The target is Mini-ribonuclease 3 from Bacillota.

Target sequence: MMDYRQINPLLLAYVGDAVFDLYVRAKLVKTMQLPVQELHKKATHYVRAAGQDAALQRLQSQLTETEAEIVRRGRNTKSRVPKNTGPAAYRRATGFEALLGWLYLTGQKARLEELLAQLAIGEEDEK

Starting minibinder sequence: MSELEKIELYLLKEGKKLFDRKLMEAFKLGEKIGDSKKIAEIMESITKRYLKFAETVVKIVAENQ

Predicted starting complex, target first:
């Protein structure tokens, strides 16, 4: 069994980016009857760096020590910051993606699903 | 950074570009044919392929140290 904690966090983040994108799109398709343009627009809202930063902030107090370390390493990795994204928010989003990639690659499916479910994707107006 | 890591980051970066382009193509098709559910399923399928690709690339590093 491989220990992905030593791997470059940018590699984990690319996997996590795909994990989150899949989760968001699948969740929106299952729960909303919208034209494809609106589904794509809503999906983009969650998967962009600002959306991922917001997701991390919702989960941060629940992370184990190991999970928080993965996030910190992803946040501290050098990477080019895209236009229209604040550097700090982008780095936090990279940390979020690294965490999701790590959970996925290490087979922690139940924990990954537990964290993702708390984000309440597509439930903006529920009280 | 090792040469293997550089190659992998390159492959993931190029793969992400292709993934984004295929999503845009599916989005444009959705506008044309008006079948939102079918196009959403296609976009989900494209995302699953990219995830499998990314997983494969990263596992190659971990196994070929």
């Amino acid at each position: 069994m491989m220990d992905y904690r030593q791997i470059n966090p940018l590699l984990l983040a690319y996997v996590g980016d795909a994990v989150f994108d899949l989760y968001v799109r699948a969740k929106l398709v299952k729960t909303m009857q919208l034209p494809v343009q609106e589904l794509h627009k809503k999906a983009t809202h969650y998967v962009r760096a600002a959306g991922q930063d917001a997701a991390l902030q919702r989960l941060q107090s629940q992370l184990t020590e190991t999970e928080a370390e993965i996030v910190r390493r992803g946040r501290n990795t050098k990477s080019r910051v895209p236009k229209n994204t604040g550097p700090a928010a982008y780095r936090r989003a990279t940390g979020f993606e690294a965490l999701l990639g790590w959970l996925y690659l290490t087979g922690q499916k139940a924990r990954l699903e537990e964290l993702l479910a708390q984000l309440a994707i597509g439930e903006e107006d529920e009280k | 950074m090792s040469e293997l890591e550089k190659i992998e980051l390159y492959l993931l970066k190029e793969g992400k570009k292709l993934f984004d382009r295929k999503l845009m193509e599916a989005f444009k098709l959705g506008e044309k044919i008006g079948d939102s559910k079918k196009i959403a399923e296609i976009m989900e399928s494209i995302t699953k392929r990219y995830l499998k690709f990314a997983e494969t690339v990263v596992k190659i590093v971990a196994e070929n140290q």

Every structure and outcome here is computed rather than measured, with each effect judged by comparing predicted interfaces.

## Mutant 1: L12A

Leu12, on the binder's first helix, rests against the target's Leu11 and Tyr14. Is there any binding benefit from L12A?

Prediction: None, it is a liability, and the starting design remains the current lead. Alanine still meets Tyr14 but no longer reaches Leu11. A lone methyl group probably covers too little of this hydrophobic patch.

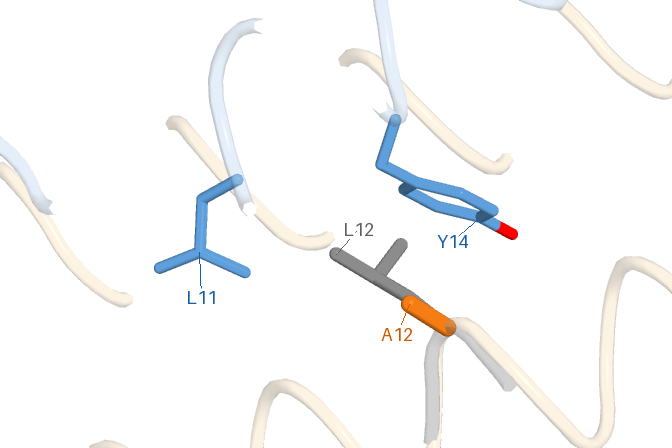
L12A, with the old side chain in gray, the new one in orange, and the target's Leu11 and Tyr14 in blue. Dashes in these pictures mark polar contacts in a single prediction; a bond that most other predictions lack is treated as absent in the text.

## Mutant 2: A40G

On the binder's second helix, Ala40 touches the target's Val29. What is the effect of A40G on binding?

Prediction: Neutral, so alanine stays. Glycine only grazes Val29, and binder Ser36 loses target Pro35, while binder Phe19 and Met43 pick up target Asp21 and Arg25, respectively. Either these small changes balance or the methyl group contributes little.

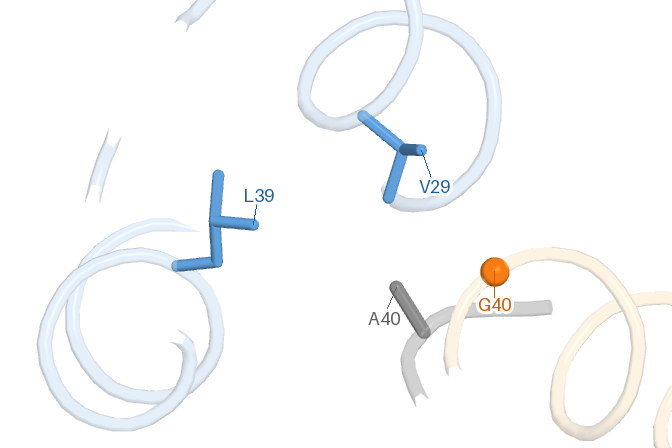
A40G beside the target's Val29 and Leu39.

## Mutant 3: S36V

Ser36, on the binder's second helix, lies against target Pro35 and Val36 and hydrogen-bonds to the backbone of that valine. How does binding shift, if at all, with S36V?

Prediction: It doesn't shift appreciably, and serine is kept. The new valine touches both target residues but has no hydroxyl for the hydrogen bond. Elsewhere, binder Phe19 meets target Asp21. The bond seems dispensable, perhaps because water is a comparable partner for these groups.

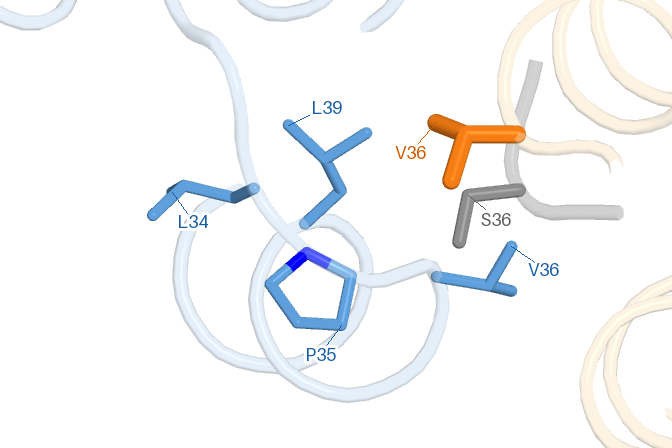
S36V with the target's Leu34, Pro35, Val36 and Leu39.

## Mutant 4: L12Y

Return to binder Leu12 and its target neighbors, Leu11 and Tyr14. Does the design bind better with an aromatic ring here, as in L12Y?

Prediction: No, far worse, and the current lead stands. Tyrosine keeps Tyr14 but loses Leu11. Farther off, binder Ser36 loses its hydrogen bond and binder Ala62 leaves target Tyr4. New contacts from binder Glu8, Phe19 and Tyr50 do not make up the difference. A flat, rigid ring probably cannot fill the space that a branched leucine does.

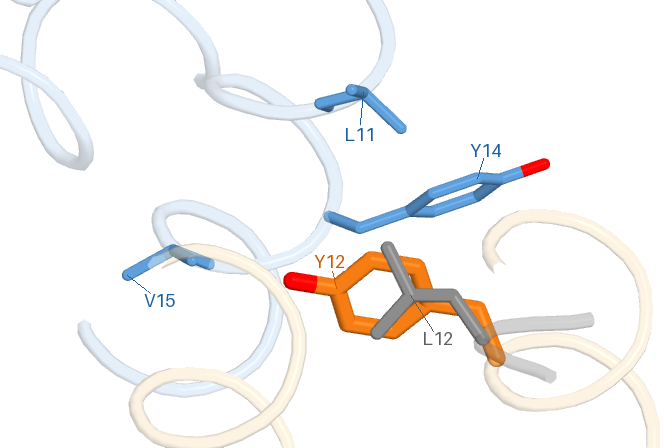
L12Y against the target's Leu11, Tyr14 and Val15.

## Mutant 5: S36R

S36R puts a long, positively charged side chain where binder Ser36 contacts target Pro35 and Val36. Is this mutant a poorer binder than the current lead?

Prediction: No, an equivalent one, and it is not carried forward. Arginine hydrogen-bonds to the target backbone at Val29, Met32 and Leu34 and leans on Val36 and Leu39. The original hydrogen bond and Pro35 contact go, and binder Glu44 loses target Leu22. These losses, with the cost of immobilizing a flexible side chain, may cancel the gains.

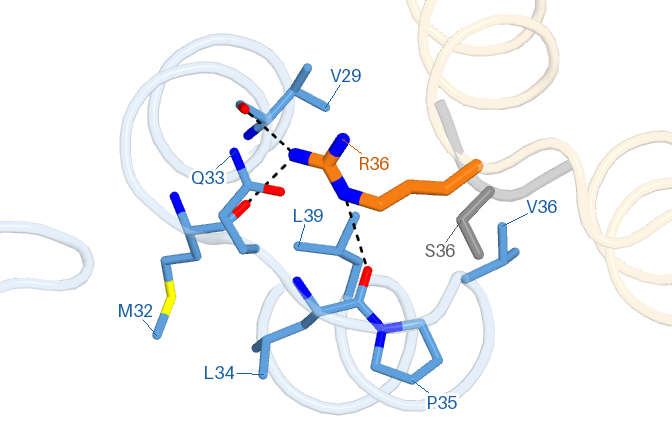
S36R among target residues including Val29, Met32, Leu34, Val36 and Leu39.

## Mutant 6: L12W

L12W installs the largest side chain where binder Leu12 meets target Leu11 and Tyr14. Frankly, is that bad news for binding?

Prediction: Yes, binding suffers greatly, and leucine stays. Tryptophan holds only Tyr14, and binder Leu9 comes away from target Leu10, Leu11 and Tyr14, although binder Phe19 gains target Asp21. Its bulk seems to pry this stretch of helix loose. Alanine, tyrosine and tryptophan all lose Leu11, which suggests that the site needs leucine's particular size and shape.

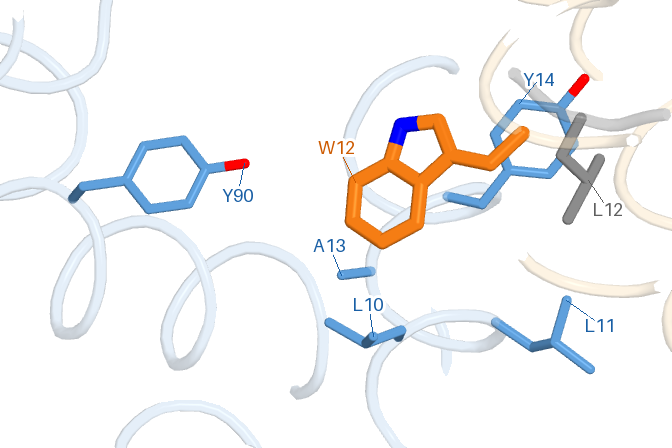
L12W with the target's Leu10, Leu11, Ala13, Tyr14 and Tyr90.

## Mutant 7: E44I

Glu44, on the binder's second helix, sits against target Leu22 and Ala26. Does E44I bring any binding benefit?

Prediction: Yes, a benefit, and this mutant becomes the current lead. Isoleucine settles against target Arg25, Ala26 and Val29, while binder Ala40 gives up Val29 and binder Glu63 leaves target Met2. The surface here is largely nonpolar, counting the hydrocarbon stem of the arginine, so a branched hydrophobic group plausibly suits it better than a carboxylate that prefers water.

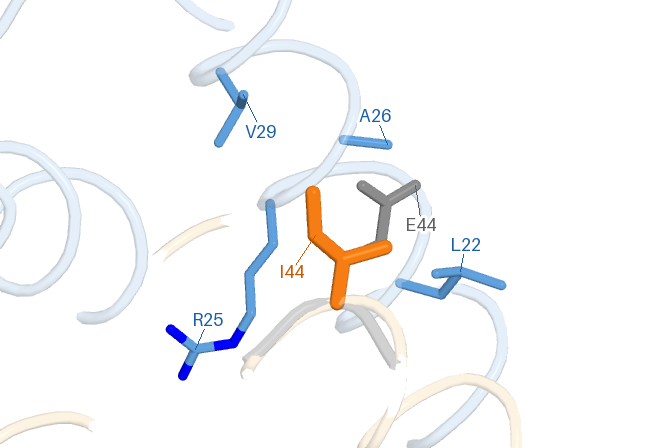
E44I facing the target's Leu22, Arg25, Ala26 and Val29.

## Mutant 8: F27L

In the current lead, Phe27 on the first helix contacts target Val36, Gln37 and His40. What verdict describes the effect of F27L on binding?

Prediction: Positive, so F27L joins E44I in the current lead. Leucine reaches the same three residues, and binder Tyr50 gains a hydrogen bond to target Asp17. With the local partners unchanged, the reason is uncertain, but removing the bulky ring may let the binder seat more comfortably.

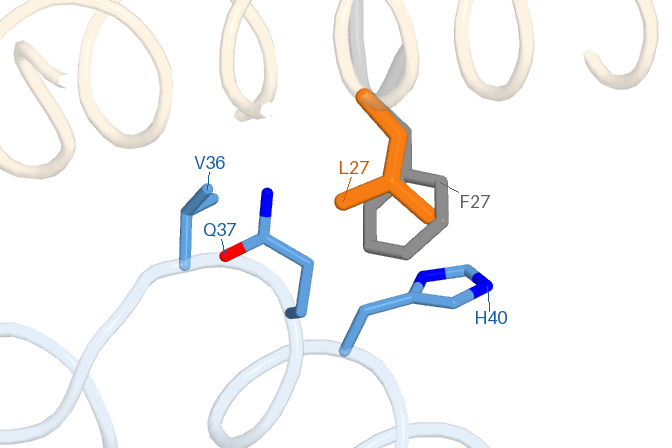
F27L next to the target's Val36, Gln37 and His40.

## Mutant 9: K13V

Lys13, on the binder's first helix, only brushes target Tyr14. Which way, if either, does K13V move binding?

Prediction: It hardly moves, and lysine is retained. Valine is just as marginal a neighbor of Tyr14. This position appears to lie at the rim of the interface, where exchanging a charge for a short hydrophobic group buries little.

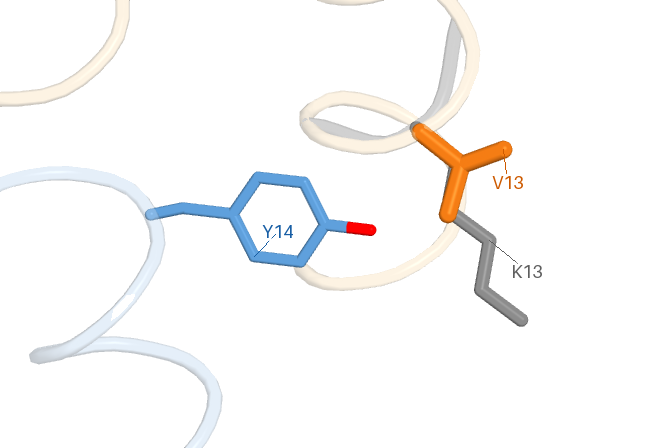
K13V near the target's Tyr14.

## Mutant 10: I44H

Binder Ile44 now covers target Arg25, Ala26 and Val29. Does the design hold its target better with I44H?

Prediction: No, worse, so isoleucine remains. Histidine makes only glancing contact with target Leu22 and Ala26. Like glutamate, it is polar and ranks below isoleucine, which supports the idea that this patch favors an aliphatic side chain.

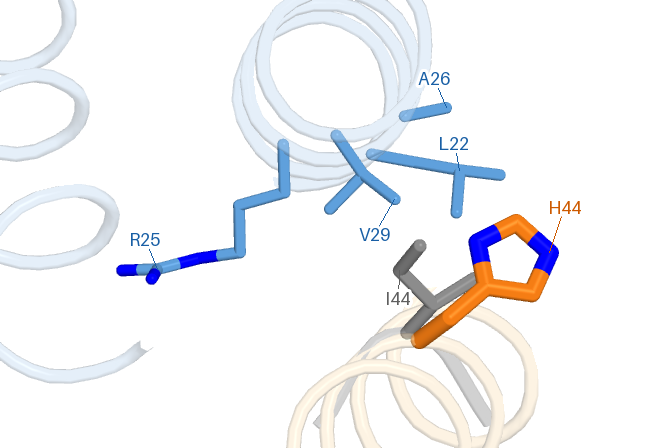
I44H with the target's Leu22, Arg25, Ala26 and Val29.

## Mutant 11: L51P

Leu51, midway along the binder's second helix, nestles against target Ala18, Val19 and Tyr104. Does L51P make a poorer binder than the current lead?

Prediction: Yes, a far poorer one, and it is set aside. The mutant cannot be placed reliably on the target, so its contacts are unknown. Proline lacks the backbone amide hydrogen that a helix relies on, and it probably distorts the helix while also removing a central hydrophobic contact.

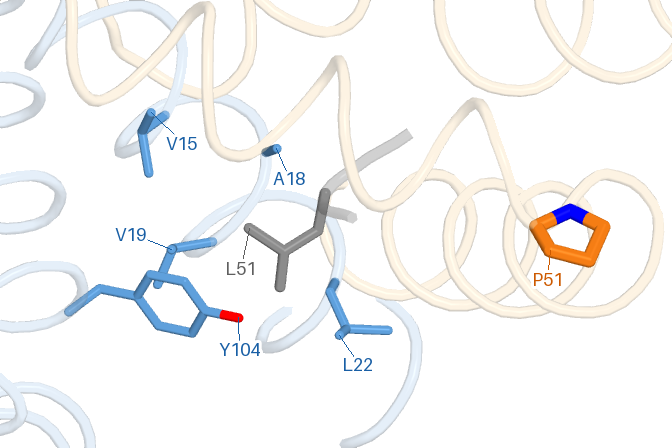
L51P laid onto the earlier design's pose, with the target's Val15, Ala18, Val19, Leu22 and Tyr104.

## Mutant 12: E31D

Glu31, late in the binder's first helix, touches target Gln37. E31D keeps the charge and shortens the side chain by one carbon. Is that bad news for binding?

Prediction: No, it is neutral news, and the current lead is unchanged. Aspartate keeps the contact and adds a hydrogen bond to Gln37, while binder Glu55 gains target Leu105. However, binder Phe19 loses target Asp21 and binder Tyr50 loses its bond to target Asp17. The trade appears to be even.

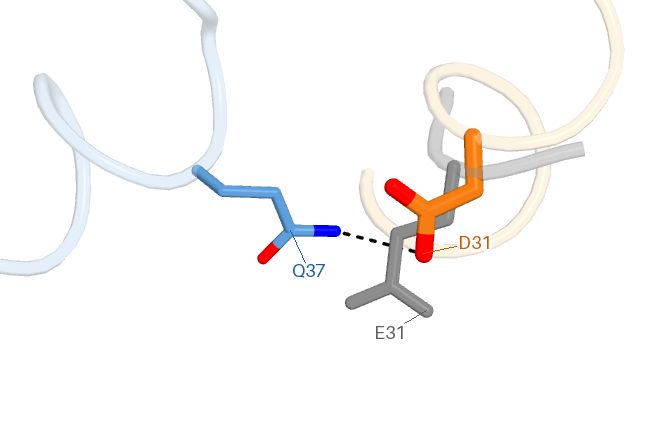
E31D beside the target's Gln37.

## Mutant 13: S45Q

Ser45, on the binder's second helix, has no consistent partner on the target. Is anything gained in binding from S45Q?

Prediction: No benefit and no harm, so serine stays. Glutamine finds no lasting contact either, despite its length. A helix turns about 100 degrees per residue, so the immediate neighbor of an interface position can easily point toward solvent.

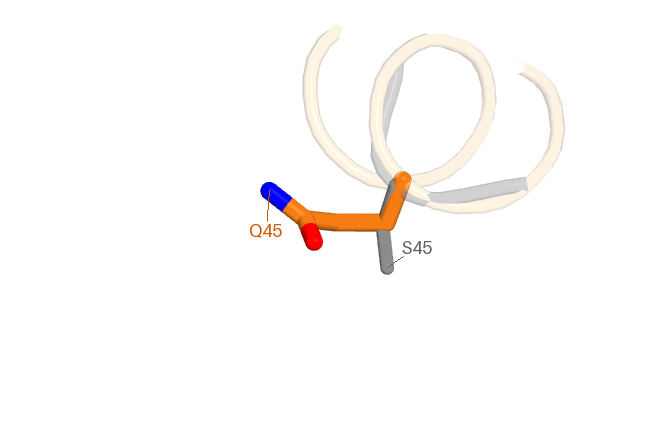
S45Q, with no target residue close enough to be drawn.

## Mutant 14: E31H

E31H replaces binder Glu31, the acidic neighbor of target Gln37, with a mostly uncharged ring. What does it do to binding?

Prediction: Neutral, and glutamate is kept. Histidine scarcely reaches Gln37, and the hydrogen bond from binder Tyr50 to target Asp17 disappears again. Taken with E31D, this suggests that neither position 31 nor that bond is decisive.

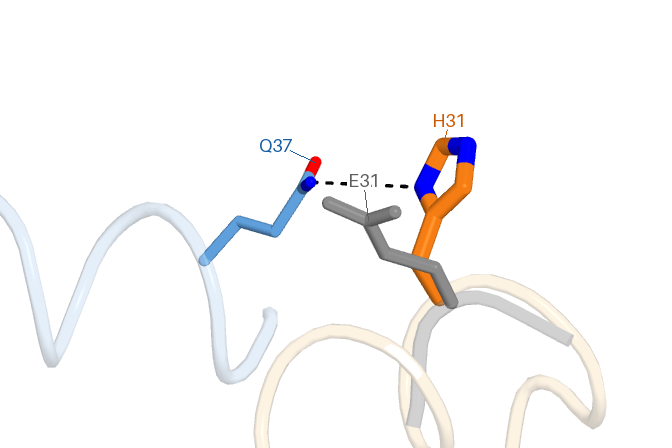
E31H near the target's Gln37.

## Mutant 15: M43Q

Met43, on the binder's second helix, lies against target His40. How, if at all, does binding shift with the similarly sized but polar side chain of M43Q?

Prediction: It stays about level, and methionine remains. Glutamine exchanges the His40 contact for a hydrogen bond to target Arg25. Binder Phe19 also loses target Asp21, and binder Tyr50 its bond to target Asp17. The new polar interaction may offset these losses.

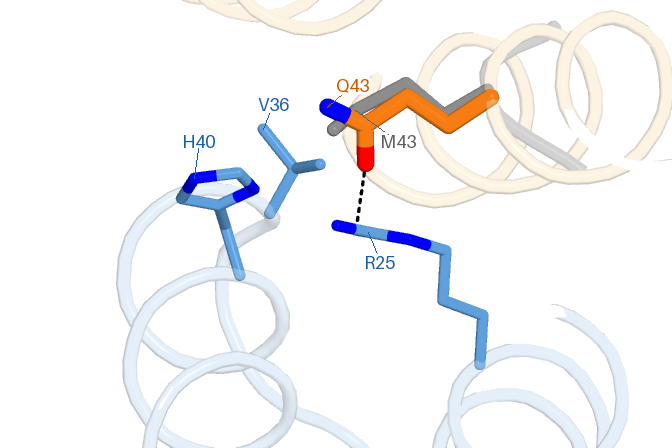
M43Q with the target's Arg25, Val36 and His40.

## Mutant 16: E8A

Glu8, early in the binder's first helix, rests on target Leu11. Does the design bind better with E8A?

Prediction: Yes, better, and E8A enters the current lead alongside E44I and F27L. Alanine itself only skims Leu11, but binder Glu5 now contacts that leucine and hydrogen-bonds to the backbone of target Asn8. Meanwhile, binder Glu31 loses target Gln37 and binder Ile44 loses target Ala26. The gain may be indirect: clearing a charged side chain from the edge of a hydrophobic patch could let the start of the helix settle closer.

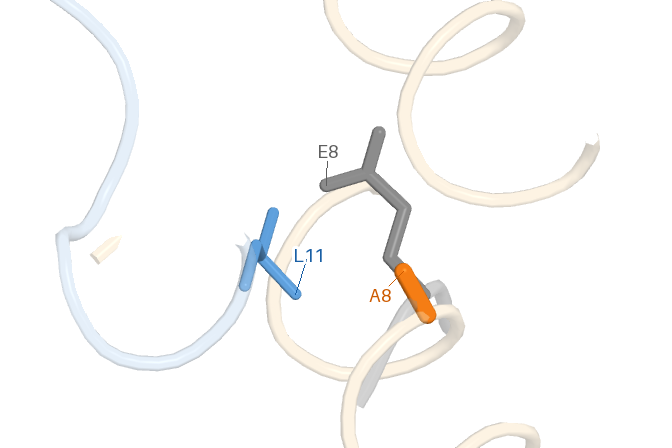
E8A next to the target's Leu11.

## Mutant 17: K59Q

Lys59, toward the end of the binder's second helix, touches target Leu105. Is the K59Q mutant a weaker binder than the current lead?

Prediction: No, a comparable one, and lysine stays. Glutamine makes only faint contact with target Tyr4 and Leu105. Neither the lysine's charge nor its contact seems to count for much at this edge.

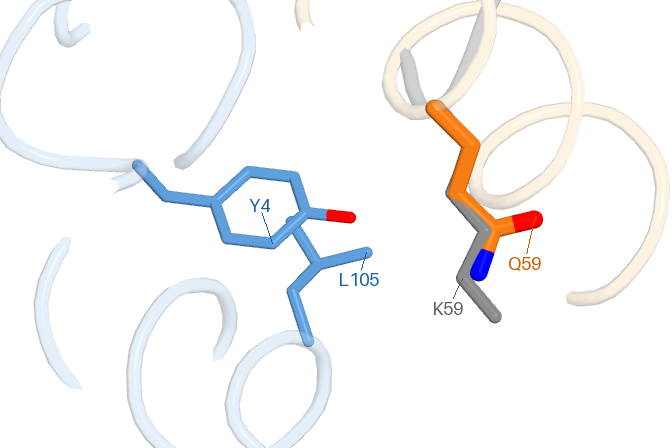
K59Q with the target's Tyr4 and Leu105.

## Mutant 18: L27T

Binder Leu27 spans target Val36, Gln37 and His40. Does L27T, which makes it smaller and more polar, spell trouble for binding?

Prediction: No, the news is neutral, and leucine is retained. Threonine holds only Gln37, but binder Leu23 steps in at His40 and binder Glu31 regains Gln37. Binder Glu5 no longer lies against target Asn8 and Leu11. Since leucine outranks phenylalanine and threonine matches leucine, avoiding bulk may matter more here than touching all three residues.

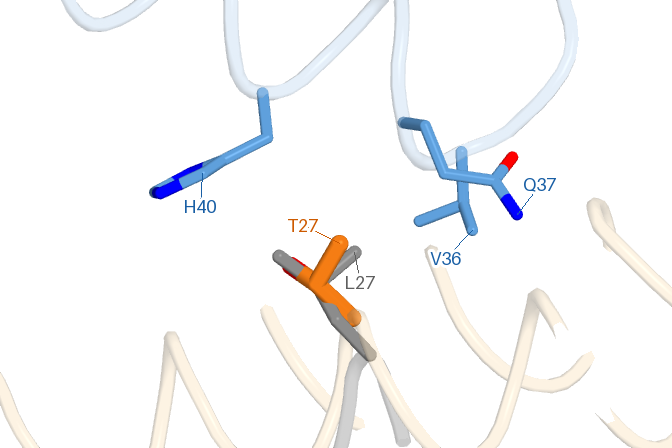
L27T facing the target's Val36, Gln37 and His40.

## What this target wants from a binder

The best design of the series carries E8A, F27L and E44I, and its predicted binding is far better than that of the starting design.

Final sequence: MSELEKIALYLLKEGKKLFDRKLMEALKLGEKIGDSKKIAEIMISITKRYLKFAETVVKIVAENQ

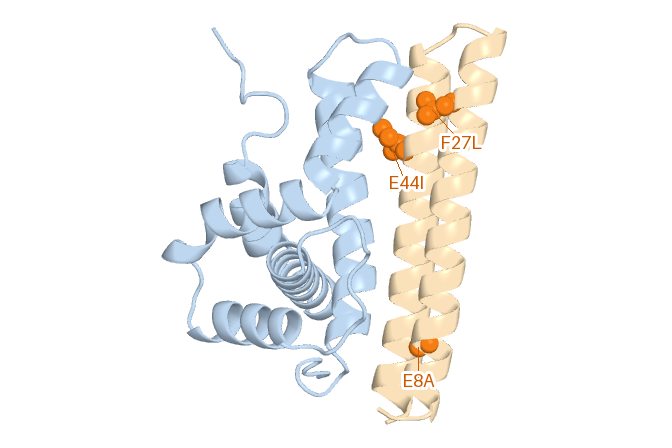
The whole final complex, with the target in pale blue, the binder in pale orange, and the side chains that differ from the start as orange spheres.

The predictions favor two helices that lay moderately sized hydrophobic side chains along the target's helical surface. Binder position 12 prefers leucine against target Leu11 and Tyr14, and position 44 prefers isoleucine to glutamate or histidine near target Arg25 and Val29. Binder Leu51 covers target Ala18, Val19 and Tyr104, although a proline substitution cannot separate the value of that contact from the value of an intact helix. Position 27 does well with leucine or threonine, and position 8 does better with alanine than with glutamate.

The modelled interface also includes binder Leu9 and Val58 around target Leu11, a salt bridge from binder Lys16 to target Asp17, and a hydrogen bond from binder Glu55 to target Tyr104, none of which is tested by mutation here. Binder positions 13, 31, 36, 40, 43, 45 and 59 tolerate the changes tried, and new hydrogen bonds from 31, 36 or 43 bring no net predicted gain.

Above all, the predictions favor a close fit, which means avoiding alanine or a large ring at 12, phenylalanine at 27, a polar side chain at 44, and proline in the middle of the second helix.